# Editing a minibinder against a Clostridium botulinum sigma factor

A tyrosine sits amid the binding site on this Clostridium botulinum sigma factor, offering both an aromatic ring and a hydroxyl. Around it lies a mostly helical surface of hydrocarbon side chains, glutamines and a few charges.

Target sequence: MENIIKKAKEGDRASIVSIIEKYKPIIFKSAHKYNIPGYDFQDLVQHGYLSVIKAIHKYTLGRNSYNGYFINSISLNFKALLKGEIKH

Starting minibinder, 68 residues: MTEDERLRERYLDITREGVIQESYGIDKAEIARLIAGLEEILAASEDPDLKREAAKYRAHLQRVLAAA

The two are predicted to dock like this:
């Protein structure tokens, strides 16, 4: 996984897609869980995709903690959207 | 897998590709291909929720294309 994240940081499309697909179930669960005014299900799914992409670029390689980092990043970004702290 | 299930999976793939485009740099040809895919979904789907979502996203990508 660390090598896939490294490739994704470099812009490799297959690696970016692979990471997004890995966390897609969590994104869908979050999109079903939150009811945010003005956001339909597809809007929330797109927000989740963006949260994964942001996490790819912020994750520090070599920490060996990627799974917890991505899950926490997705959760925090949905919570920030709910509070109105992120402009969509 | 039903036709509408296949179309919804295709729709979700299009939205993923669109987010990648907006995150890593717009390729006008790629955005145009995504728009064409949404138009095919709009023409083929009998699911009113999918049609509404696809129409909304098509309008969004058209604005992205115009701004690129």
């Amino acid at each position: 996984m660390e090598n896939i994240i490294k490739k994704a940081k470099e812009g490799d499309r297959a690696s970016i897609v692979s990471i997004i697909e890995k966390y897609k179930p969590i994104i869908f669960k979050s999109a079903h869980k939150y009811n945010i005014p003005g956001y339909d299900f597809q809007d929330l799914v797109q927000h989740g995709y963006l949260s994964v992409i942001k996490a790819i670029h912020k994750y520090t390689l070599g920490r060996n903690s990627y799974n917890g980092y991505f899950i926490n990043s997705i959760s925090l970004n949905f919570k920030a959207l709910l509070k109105g702290e992120i402009k969509h | 897998m039903t036709e509408d299930e296949r179309l919804r999976e295709r729709y979700l793939d299009i939205t993923r590709e669109g987010v990648i485009q907006e995150s890593y740099g717009i390729d006008k040809a790629e955005i145009a291909r995504l728009i064409a895919g949404l138009e095919e979904i709009l023409a083929a789907s009998e699911d009113p929720d999918l049609k509404r979502e696809a129409a909304k996203y098509r309008a969004h990508l058209q604005r992205v294309l115009a701004a690129a």

Nothing here is measured at the bench: all structures and effects on binding are a model's predictions.

That tyrosine is target Y49, and binder R16 and V19, both on helix 1, rest against it. Binder helix 3 adds salt bridges from K56 to target D40 and D43. Each design edits the parent sequence, meaning the best so far, and is compared with it.

## L12I and E53I

Introducing L12I and E53I decreases the binder's predicted affinity. In the parent, L12 on helix 1 lies against target F28, while E53 on helix 3 grazes target Q42. The edits move a branch toward the backbone and remove a charge, but the model cannot place this design reliably, and neither edit can be singled out. Both are dropped.

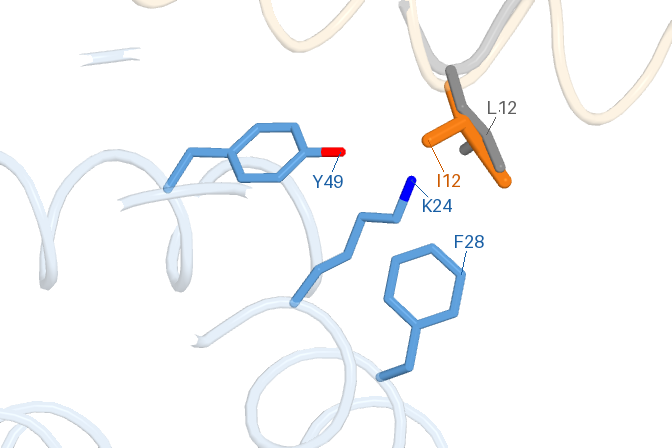
L12I, with the old side chain gray, the new one orange, and target K24, F28 and Y49 blue. Each close-up shows one of several predicted models, with close polar atoms joined by dashes; the discussion ignores those that don't recur across predictions.

## Y24R and Y57F

With Y24R and Y57F, binding drops, per the model. Binder Y24 on helix 1 contacts target I16, I53 and H57 and hydrogen-bonds to the histidine; Y57 on helix 3 meets target Q46. Arginine may suit the isoleucines poorly, but with paired edits and no dependable pose, that is a guess. The parent stays.

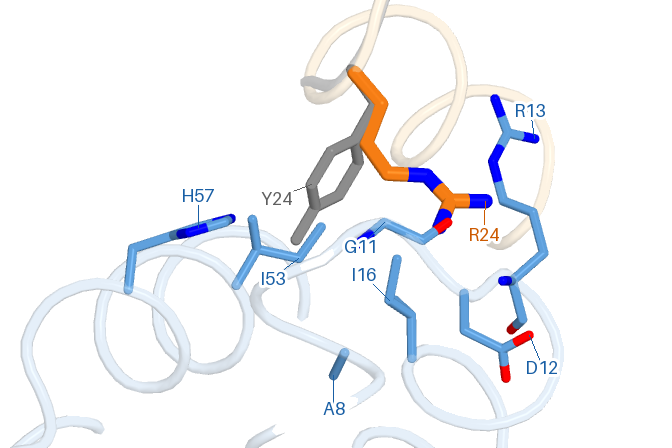
Y24R laid onto the earlier pose, near target R13, I16, I53 and H57.

## S23D

Given S23D, the model expects greatly diminished binding. Binder S23 on helix 1 sits against target I53, and the variant has no convincing placement. Aspartate probably pays for shedding water beside a hydrocarbon surface that cannot compensate its charge. Serine is kept.

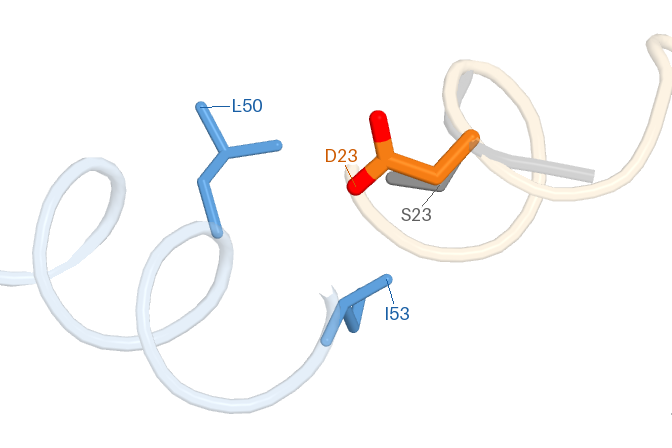
S23D laid onto the earlier pose, beside target L50 and I53.

## E53Q

E53Q renders the binder about as sticky as before in the prediction. Binder E53 brushes target Q42, and glutamine brushes D40 instead. With so little contact, the charge seems to matter little, and the edit is not adopted.

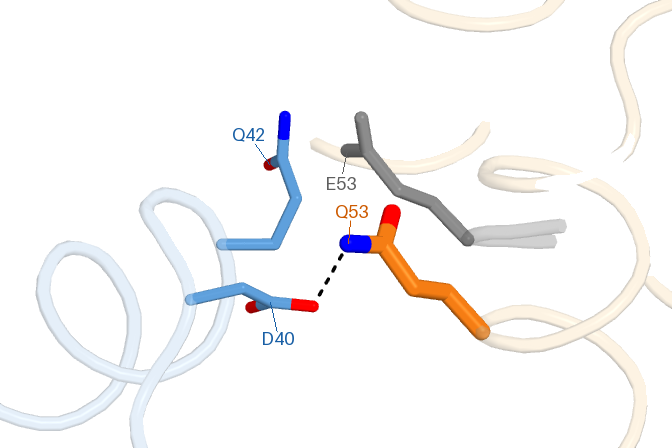
E53Q with target D40 and Q42.

## T15V

Evaluated with T15V, the binder is predicted to bind far more strongly than the parent sequence. On helix 1, threonine leans on target Q42, whereas valine settles against Q46 and Y49. The two are similar in shape, but valine has a methyl in place of the hydroxyl, which plausibly suits the target's ring better.

Binder L12 also gains contact with target F41 and V45 and a backbone hydrogen bond to Y49, while binder Y57 leaves target Q46. The benefit may therefore include a better seating of the helix. T15V is carried forward.

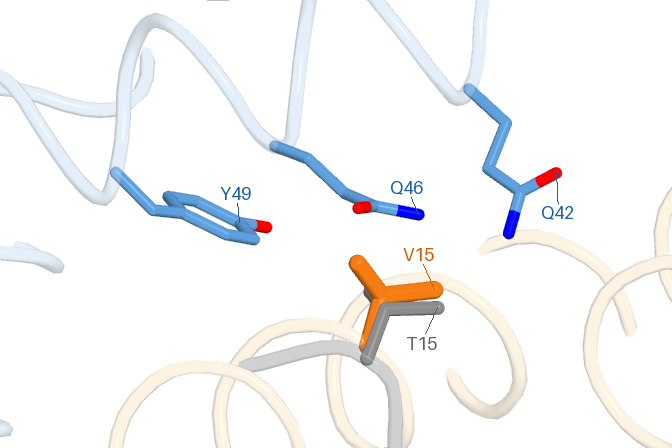
T15V with target Q42, Q46 and Y49.

## K28E

Once K28E is introduced, the modelled binder becomes neither appreciably tighter nor weaker. Neither side chain at this helix 2 position keeps contact with the target, which probably explains why reversing the charge is tolerated. The parent retains K28.

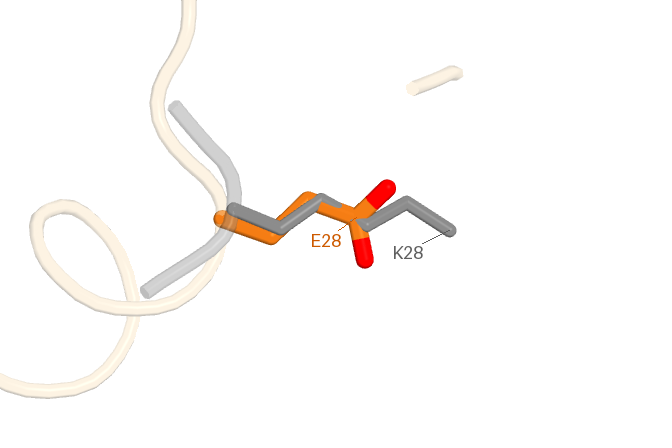
K28E, with no target residue close enough to draw.

## Y24H

Introducing Y24H sharply decreases predicted affinity. Histidine still meets target I16 and I53 and makes a backbone hydrogen bond to R13, but it loses both the packing and the hydrogen bond with target H57. The smaller, more polar ring apparently cannot span this patch. Tyrosine stays.

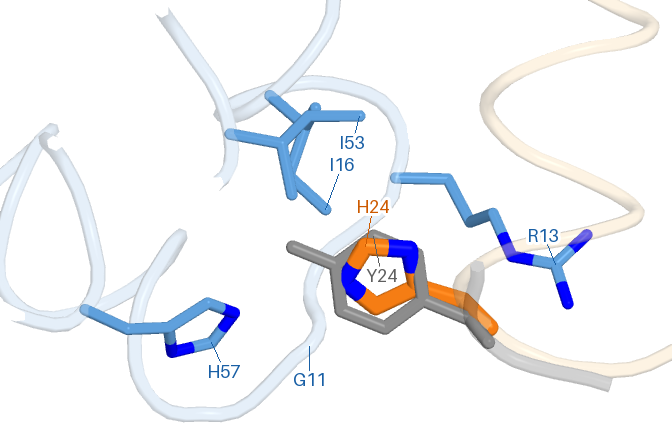
Y24H with target G11, R13, I16, I53 and H57.

## Y24F

With Y24F, binding falls, according to the model. Phenylalanine keeps target I16, I53 and H57 as neighbors and trades R13 for G11, but has no hydroxyl to bond with H57. Elsewhere, binder L12 loses target F41, and binder K56 its salt bridge to D40. The penalty is milder than histidine's, suggesting that ring and hydroxyl both contribute. The edit is dropped.

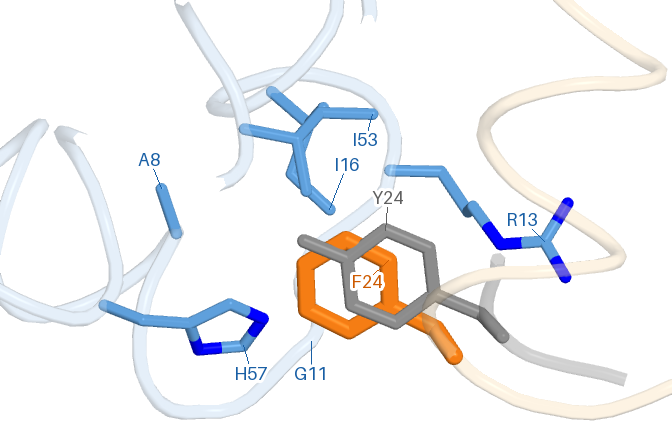
Y24F with target A8, G11, R13, I16, I53 and H57.

## R8W and H60K

Given R8W and H60K, the model expects improved binding. On helix 1, R8 hardly reaches target F41, while tryptophan lays its broad ring against it. On helix 3, H60 has no lasting partner, while the longer lysine hydrogen-bonds to target Q46. Binder E53 also gains a backbone hydrogen bond to target Q42. Either edit could be responsible, and both join T15V in the parent sequence.

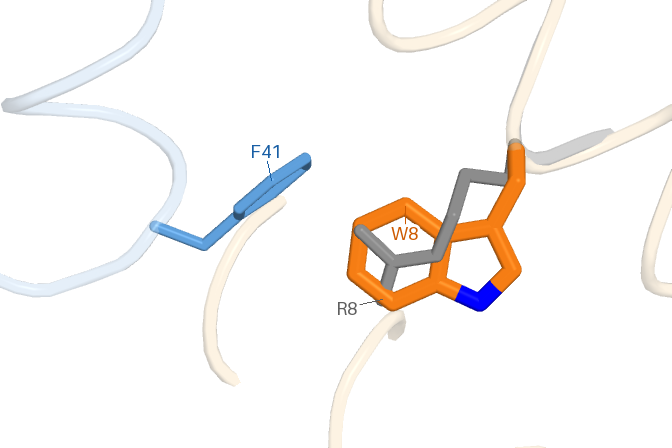
R8W with target F41.

## E53Q alongside R8W, T15V and H60K

E53Q now renders the binder less sticky in the prediction. In this parent, binder E53 presses against target F41 and Q42, with hydrogen bonds to Q42. Glutamine removes the like-charge pairing with target D40 and keeps the bond to the Q42 backbone, but shifts its packing to D40 and loses the bond from its own backbone.

An edit that was neutral earlier can thus become costly, presumably because the position now has more to lose. E53 stays.

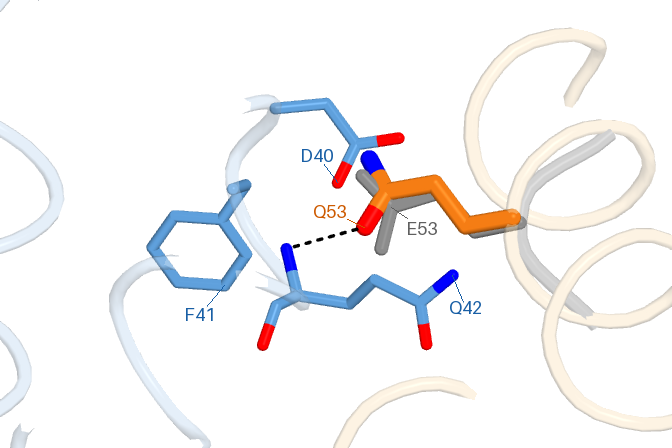
E53Q with target D40, F41 and Q42.

## A36R

Evaluated with A36R, the binder is computed to bind about as strongly as the parent sequence. Neither alanine nor arginine engages the target steadily from this spot on helix 2. Binder Y24 loses its packing against target H57, without evident cost. The parent is unchanged.

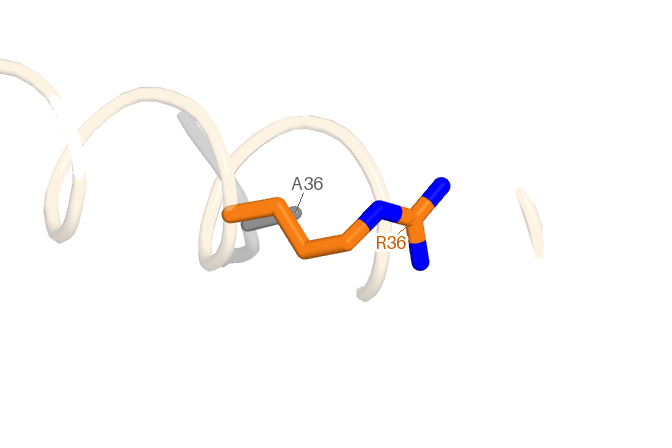
A36R, with no target residue near enough to show.

## E17Y

Once E17Y is introduced, the design becomes a much weaker binder in the model. Binder E17 on helix 1 only skims target V17, and the variant cannot be placed with confidence. The contacts do not explain so large a loss. Glutamate is kept.

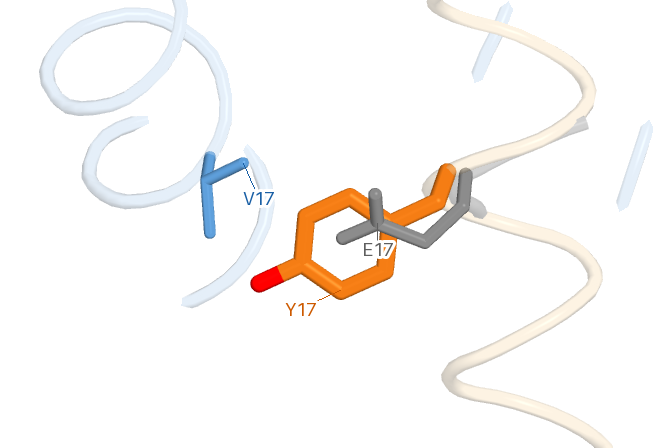
E17Y with target V17.

## V19R and S23M

Introducing V19R and S23M greatly decreases expected affinity. Binder V19 nestles among target Q46, Y49 and L50, with S23 a helical turn away against target I53. Both replacements are larger, and arginine adds a charge, so crowding is plausible. No reliable pose emerges to show it, and the effects cannot be separated. Both are discarded.

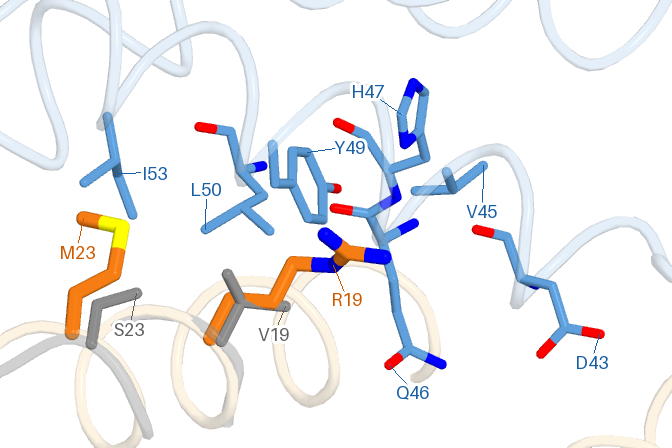
V19R and S23M laid onto the earlier pose, near target Q46, Y49, L50 and I53.

## L12I and K56H

With L12I and K56H, binding drops steeply, per the model. Isoleucine keeps target F28 and F41 but loses V45 and the backbone hydrogen bond to Y49. Histidine, shorter than lysine and mostly neutral, gives up the salt bridges to target D40 and D43 and only grazes D40 and Q42. Both losses look relevant, but neither edit is tested alone. The parent stays.

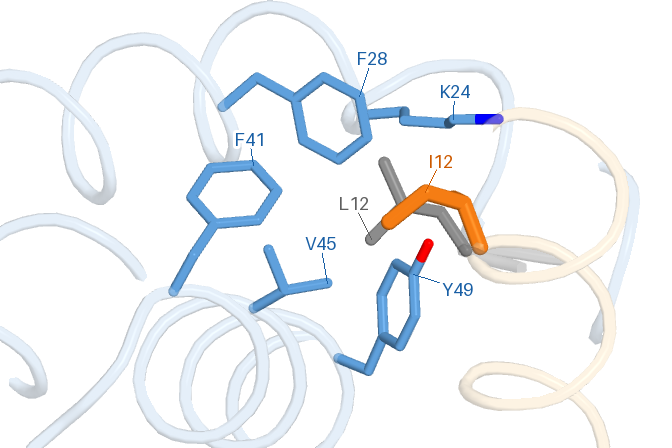
L12I with target K24, F28, F41, V45 and Y49.

## Y11F

Given Y11F, the model expects greatly improved binding. The ring on helix 1 still rests on target Q42, although its hydrogen bond to that residue disappears. Binder E53 gains contact with target D40, and binder W8 loses target F41.

These changes do not readily explain the gain. Perhaps the hydroxyl costs more to remove from water than its bond repays. Y11F is carried forward.

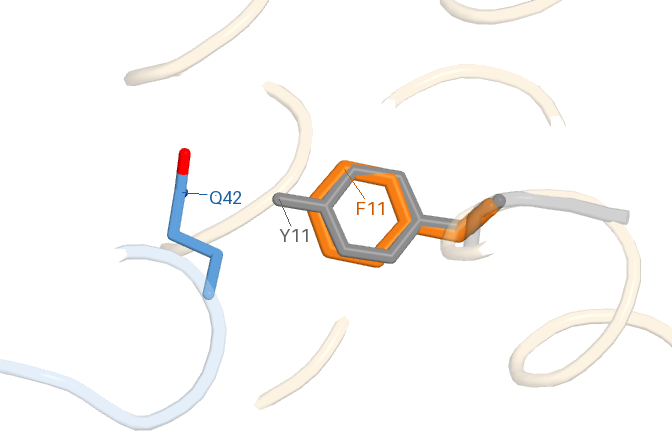
Y11F with target Q42.

## I20D and Y24F

Together, I20D and Y24F render the binder far less sticky in the prediction. In the parent, binder I20 on helix 1 covers target R13, I16 and I20, while binder Y24 holds target I16, I53 and H57. The variant adopts a different pose, in which neither new residue stays in contact. Y24F alone cost less in an earlier parent, so a charge on this hydrophobic patch probably adds to the damage. Neither edit is kept.

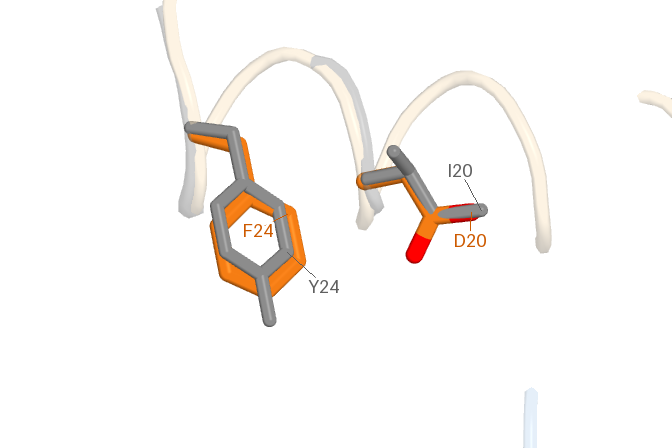
Y24F and I20D, with the old binder laid onto the new pose and no target residue close enough to draw.

## The design with R8W, Y11F, T15V and H60K

The best design overall carries these four edits. It is predicted to bind far better than the starting binder, with a confidently modelled interface.

Final sequence: MTEDERLWERFLDIVREGVIQESYGIDKAEIARLIAGLEEILAASEDPDLKREAAKYRAKLQRVLAAA

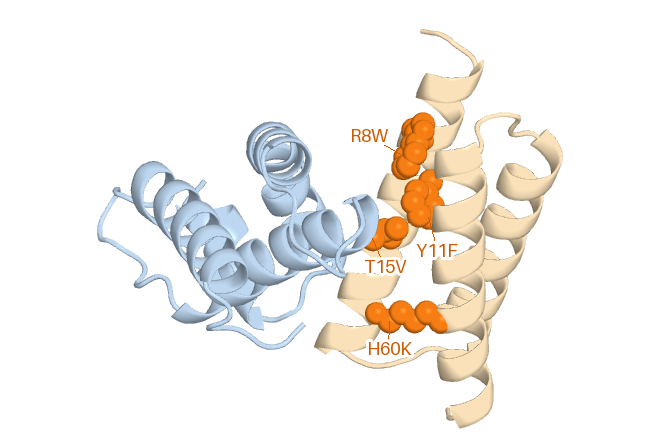
The whole final complex, with the target pale blue, the binder pale orange and the side chains that differ from the start as orange spheres.

## What this target wants

The predictions favor a largely hydrophobic face on binder helix 1. Compact valines at 15 and 19 meet target Q46 and Y49, leucine at 12 covers target F28, F41 and V45, and isoleucine at 20 meets target I16 and I20. Binder R16 adds packing and a salt bridge to target E21, though it is never varied. Hydroxyls need judging individually: binder position 11 favors phenylalanine against target Q42, whereas 24 favors tyrosine, bonded to target H57.

On helix 3, the favored design keeps lysine at 56 for target D40 and D43, and glutamate at 53 for the backbone of target F41 and Q42. Binder K60 reaches target Q46, but its predicted benefit is established only together with W8, whose own contact does not persist.

The predictions argue against aspartate at binder position 23, tyrosine at 17 and the replacements tried for Y24. Less certainly, because the edits come in pairs, they discourage charge at 19 or 20, bulk at 23, isoleucine at 12 and losing the lysine at 56. The helix 2 edits at 28 and 36 offer no predicted gain.